# Substitutions in a nanobody directed at a lactose transporter EIIB domain

Target, the EIIB type-3 domain of the Staphylococcus aureus PTS system lactose-specific EIICB component: QTNVLVLCAGGGTSGLLANALNKAAEEYHVPVKAAAGGYGAHMDIMKEYQLIILAPQVASNYEDIKQDTDRLGIKLAKTQGAEYIKLTRDGQAALDFVQQQFEN

Starting binder, a 119-residue nanobody: QLQLVETGGGLVKPGGSLRLSCVVSGFNVNRHYMAWVRQAPGKELEWVSSILGRGGGAYYEDSVKGRFTISTDNAKNTLYLQMSSLKPEDTAVYYCARISFEGGLRIYWGQGTQVTVSS

Folding the sequences together gives this model.
């Protein structure tokens, strides 16, 4: 499994993208499993993930968390509001977004 | 030009092992969703295993979990399926596939390699 952690400000919006990813991954037989969490709660569990996606509300924390993700070899991505909404509604686009993070 | 070429199939007795190889060209095996898909005679396609490149993980269909291992070799641009504890039910043509979601779903297929598990 490619474990993906979606982080938000704590209002539950990361669950929308995680659900879209999980549904599409099952439908199209790709090895993605997503979990949702609030920013800050990730500190003890981030080693279990290959990719962290920052929802728009916590995207400004990118530089703070990047030091840890680079050290641990974890891919890090941030999203903008309109982009995030589209990904929550289009599971194929969400899977494409995930794949793009491993192209770099 | 994009190309996927499977090798390593053959006849093997139950309980035996085989390693399938898929050499790819035109793209980097470690940067895309890659899969092994099989078709037994008279049956529909079955998605056996998939992997997302360097740093990613793998998925296995329940019937092969613990017996099959998917992997990549970046230096050889090759996808592998190590099959062990083979059963007659594993008899099928095995296809290497790249799954793309860029602009919609598209699957790029190899030509397949026959695996036959028989006494």

The site comprised the target's N-terminus, its Tyr28–Val32 segment and its helical face from Gln92 to Glu103. Binder Tyr33 and Phe101 bridged the last two, while CDR2 lay near target Gln1, Pro31 and Phe102. Numbering is sequential along each chain and follows no antibody scheme.

All structures were predicted, and every binding outcome was inferred from them without measurement. Each mutant was compared with the incumbent, the best design up to that point.

## CDR1 and the end of the target helix

Following H32N, the binder was predicted to bind about as strongly as before. In CDR1, His32 had only grazed target Gln99, whereas Asn32 hydrogen-bonded to it. Binder Arg31 and Trp47 also gained contacts, but these brought no evident benefit, and the starting design was retained.

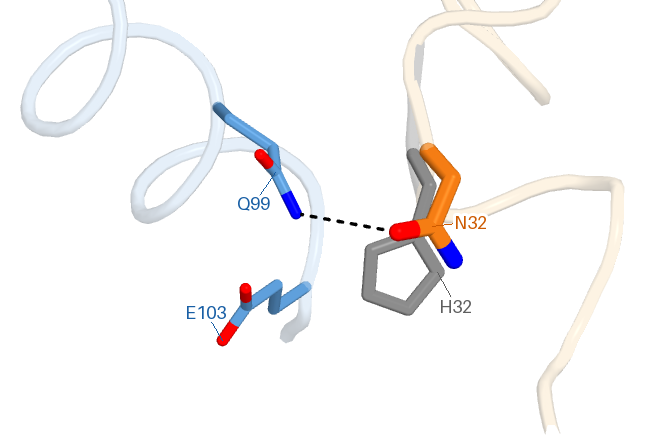
H32N near target Gln99 and Glu103, with the old side chain in gray, the new one in orange and target residues in blue. Each close-up shows one of several predicted models, with close polar atoms joined by dashes; the discussion ignores those that don't recur across predictions.

With R31T, H32N and E102S, the modelled association improved, and this mutant became the incumbent. Binder Thr31 kept the backbone hydrogen bond to target Gln99 and the packing against Glu103, but lacked arginine's bond to the Glu103 backbone. Binder positions 32 and 102 remained marginal to target Gln99 and Asp96, respectively. Shedding a flexible arginine, or a negative charge near an aspartate, may have helped, but the contributions were not separated.

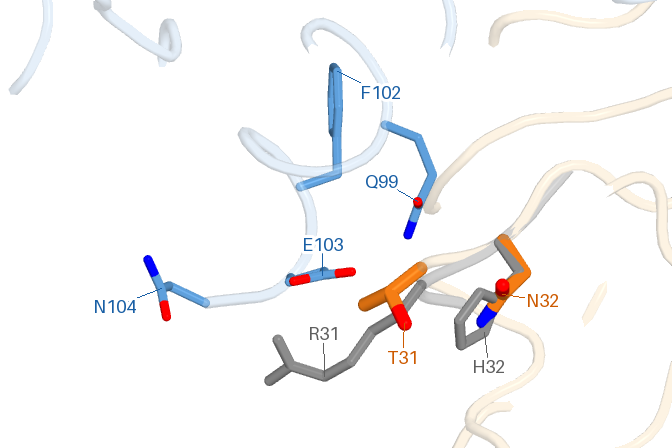
R31T and H32N with target Gln99, Phe102, Glu103 and Asn104.

## The central patch and its flanks

Together, I51V, G57H and F101K seemed to hurt predicted binding severely and were not kept. Binder Ile51 and Gly57 had scarcely reached the target, whereas Phe101 in CDR3 had nestled among target Tyr28, Val30, Gln92, Leu95 and Asp96. The mutant could not be placed reliably. A charge in this largely nonpolar patch was a plausible cause, although the other substitutions could have contributed.

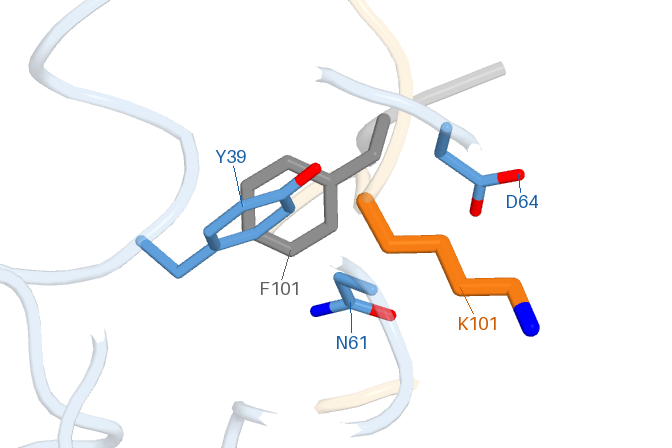
F101K, with the old binder superposed on the new pose and target Tyr39, Asn61 and Asp64 drawn.

Once Y59H was introduced, the binder was predicted to bind slightly more tightly, and the substitution was carried forward. Both rings at this CDR2 position rested against target Pro31, so the contacts did not explain the small gain.

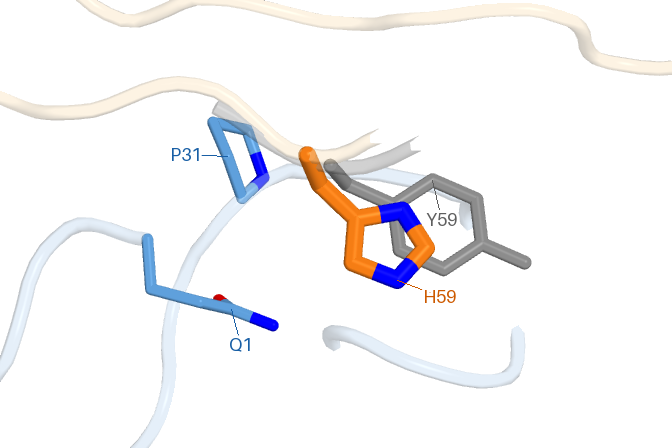
Y59H with target Gln1 and Pro31.

As a variant of the incumbent, F101Q was predicted to be a far weaker binder and was set aside. The packing of binder Phe101 between target Tyr28 and Leu95 gave way to an uncertain binding mode. Because glutamine is neutral, losing the hydrophobic ring appeared damaging even without an added charge.

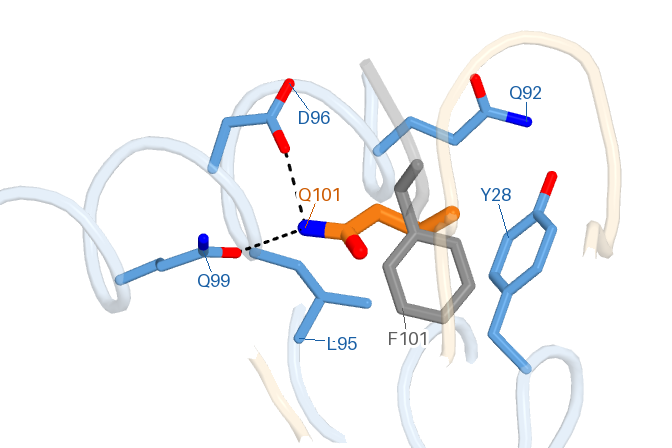
F101Q, with the old binder superposed on the new pose and target Tyr28, Gln92, Leu95, Asp96 and Gln99 drawn.

Following T31H, computed binding was essentially unchanged, and binder Thr31 stayed. Histidine preserved the packing against target Glu103 and the main-chain bond to Gln99, which requires no particular side chain. Binder His59 gained a hydrogen bond to target Gln1, while binder Asn32 lost the one it made to target Gln99 in the incumbent.

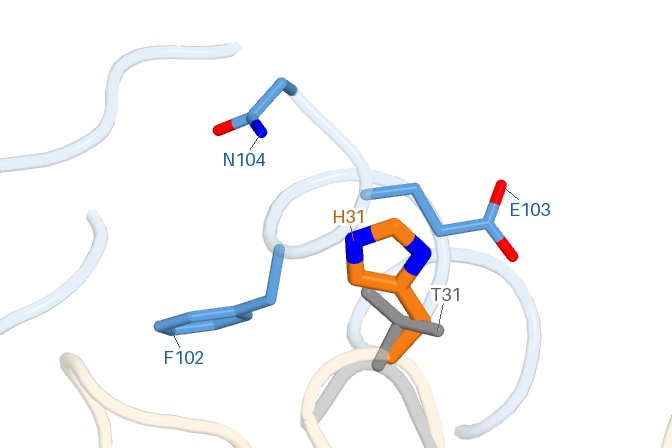
T31H with target Phe102, Glu103 and Asn104.

With F101N, the modelled association deteriorated sharply, and the incumbent stood. No dependable arrangement of the complex emerged. Like glutamine, the small, polar asparagine probably could not replace an aromatic ring against target Tyr28, Val30 and Leu95.

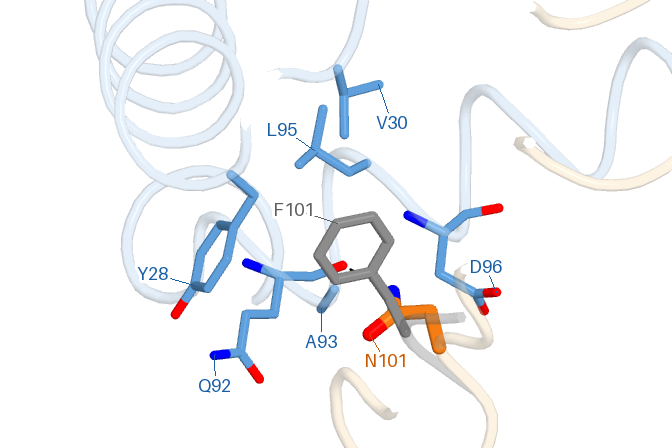
F101N with target Tyr28, Val30, Gln92, Ala93, Leu95 and Asp96.

## CDR2 and the target's chain ends

A58Q seemed not to matter for predicted binding and was not retained. Either residue bonded to target Gln1 backbone to backbone, consistent with a minor role for the side chain. Binder Arg54 gained hydrogen bonds to the backbone of target Phe102 and Asn104, without apparent advantage.

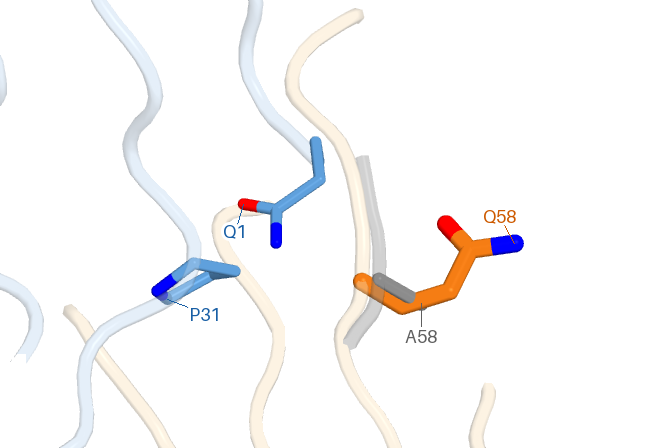
A58Q with target Gln1 and Pro31.

Once R54S was introduced, the binder was predicted to bind more tightly, making this mutant the incumbent. Binder Arg54 had only brushed target Lys75, Phe102 and Asn104. Serine hydrogen-bonded to the Phe102 backbone, and the backbone of neighbouring binder Gly55 gained a bond to target Thr2. The short side chain may have let the turn settle against both ends of the target chain.

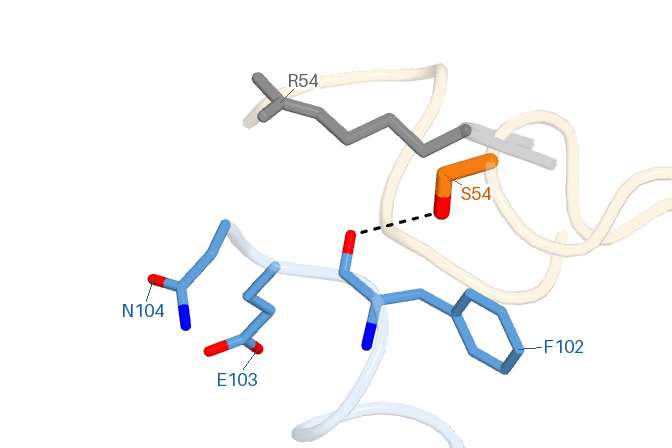
R54S with target Phe102, Glu103 and Asn104.

As a variant of the incumbent, the mutant carrying Y33I, G57W and L105F was a far weaker binder in the prediction and was discarded. Binder Ile33 still met target Val30 and Gln99 but lost tyrosine's contacts with Val32 and Leu95, including the hydrogen bond. Binder Phe105 stayed against target Tyr28 but lost the backbone bond to Gln92. Binder Trp57 spread from target Pro31 to Leu51 and Phe102, far beyond glycine's reach, while hydrogen bonds from binder Asn32, Ser54 and Gly55 disappeared. The added packing apparently did not offset these losses, and no single substitution could be blamed.

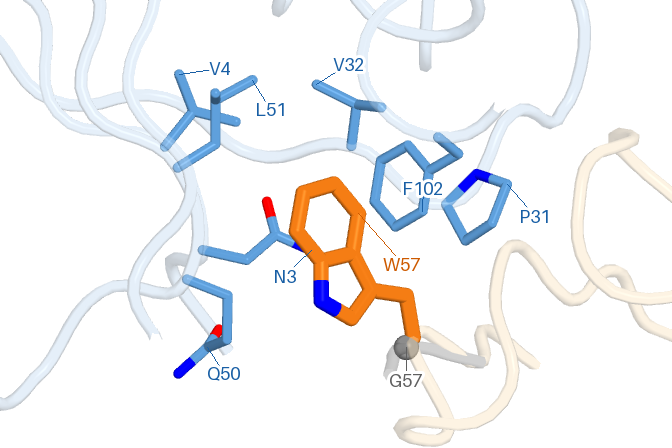
G57W with target Asn3, Val4, Pro31, Val32, Gln50, Leu51 and Phe102.

Following H59F, the binder was expected to bind about as well as before, and His59 was kept. Phenylalanine retained the contact with target Pro31 but not Gln1, and binder Ser50 no longer packed against that proline. Histidine's polar nitrogens therefore appeared dispensable.

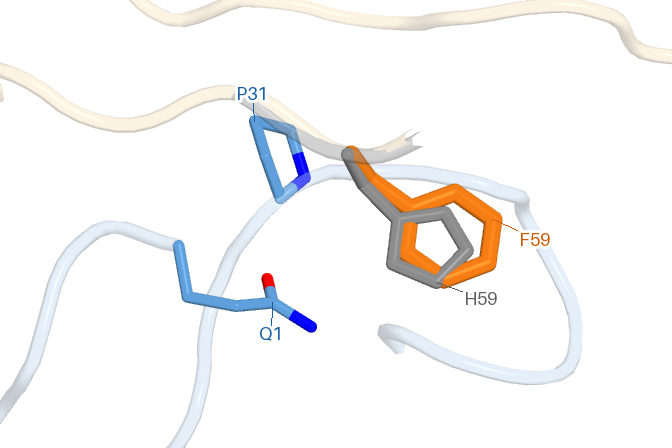
H59F with target Gln1 and Pro31.

With G55A, the modelled association deteriorated, so glycine remained. Alanine leaned on target Phe102 instead of bonding to Thr2. Binder Gly57 gained backbone bonds to target Gln1 and Thr2, but binder Asn32 and Ser54 lost their hydrogen bonds. The added methyl group may have shifted a turn that relied on glycine's small size and flexibility.

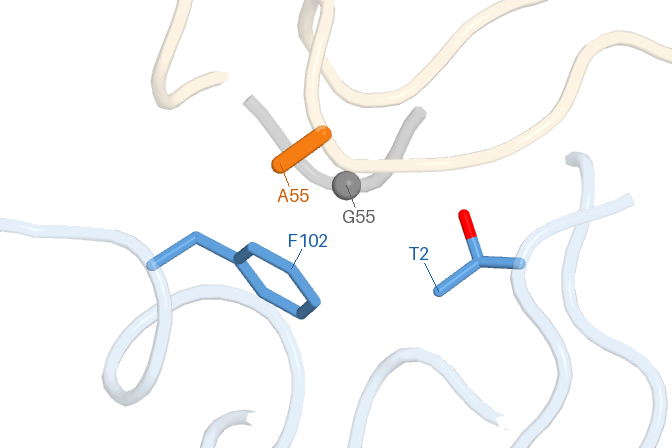
G55A with target Thr2 and Phe102.

## The rim across the three CDRs

T31R seemed to hurt predicted binding greatly and was rejected. Arginine kept threonine's contacts and reached target Asn104, as did binder Asn28 and Asn30. In CDR2, however, Ser54 and Gly55 lost their hydrogen bonds and His59 left target Gln1. Engaging the target's tail may have compromised the seating of CDR2. This reversion suggested that R31T had contributed to the earlier combined gain.

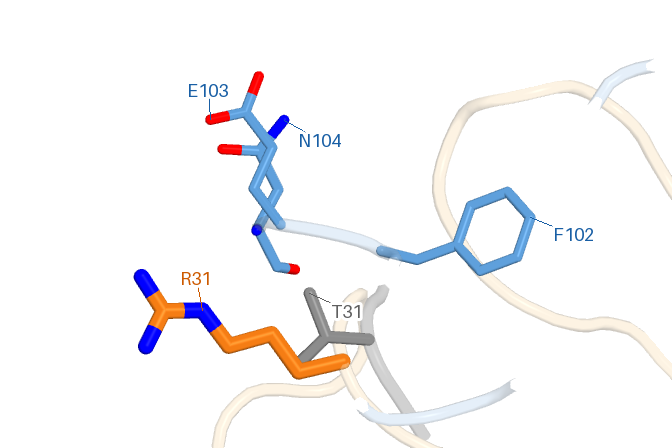
T31R with target Phe102, Glu103 and Asn104.

Once S54A, I99P and S102K were introduced, the binder was predicted to bind more loosely, and none was kept. Lacking a hydroxyl, binder Ala54 lost the bond to target Phe102, and the adjacent Gly55 released target Thr2. In CDR3, Pro99 only skimmed target Val30, against which isoleucine had packed, while Lys102 remained as peripheral to target Asp96 as serine had been. Either the polar or the hydrophobic losses could have been responsible.

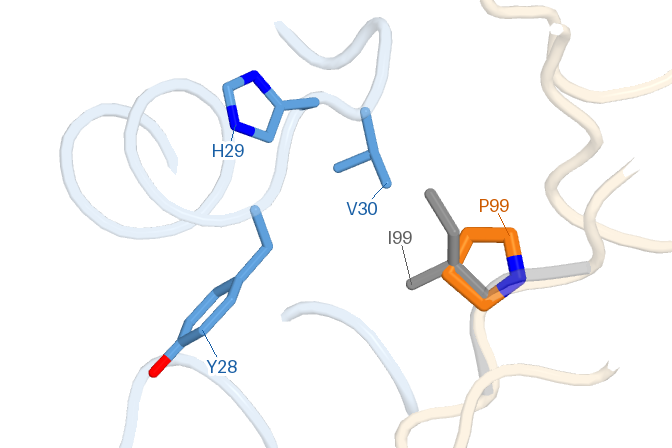
I99P with target Tyr28, His29 and Val30.

As a variant of the incumbent, H59Y was predicted to be a weaker binder and was not adopted. Tyrosine lay against target Pro31 but not Gln1, and binder Asn32, Ser54 and Gly55 lost their hydrogen bonds. Since phenylalanine had given up the same Gln1 contact without penalty, the extra hydroxyl was the likelier source of the disturbance.

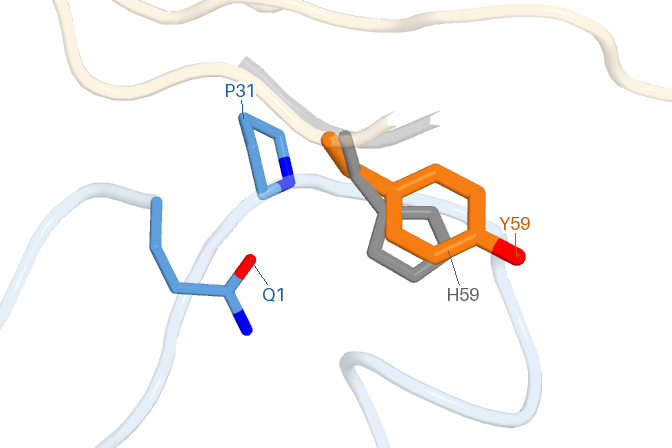
H59Y with target Gln1 and Pro31.

## The interface as a whole

The best design carried R31T, H32N, R54S, Y59H and E102S. It was predicted to bind far better than the starting design, with a confidently modelled interface.

Final sequence: QLQLVETGGGLVKPGGSLRLSCVVSGFNVNTNYMAWVRQAPGKELEWVSSILGSGGGAHYEDSVKGRFTISTDNAKNTLYLQMSSLKPEDTAVYYCARISFSGGLRIYWGQGTQVTVSS

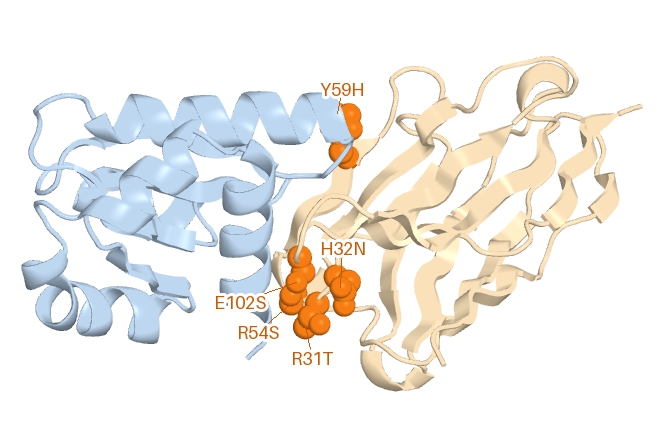
The final complex, with the target in pale blue, the binder in pale orange and side chains that differ from the start as orange spheres.

The predictions favoured a hydrophobic centre, with binder Phe101 against target Tyr28, Val30 and Leu95. Binder Tyr33, Ile99 and Leu105 extended this surface, although they were changed only in combinations. Binder Trp47, Ser50 and Leu52 also made contacts but were never varied.

Around that centre, the predictions favoured a small hydrogen-bonding serine at binder position 54, glycine at 55, histidine or phenylalanine at 59, and threonine or histidine at 31. They disfavoured polar replacements for Phe101, arginine at 31 or 54, alanine at 55 and tyrosine at 59. Added contacts alone were a poor guide. After R54S, every mutant predicted to bind more weakly had lost the bonds from binder positions 54 and 55 to target Phe102 and Thr2, whatever it gained elsewhere.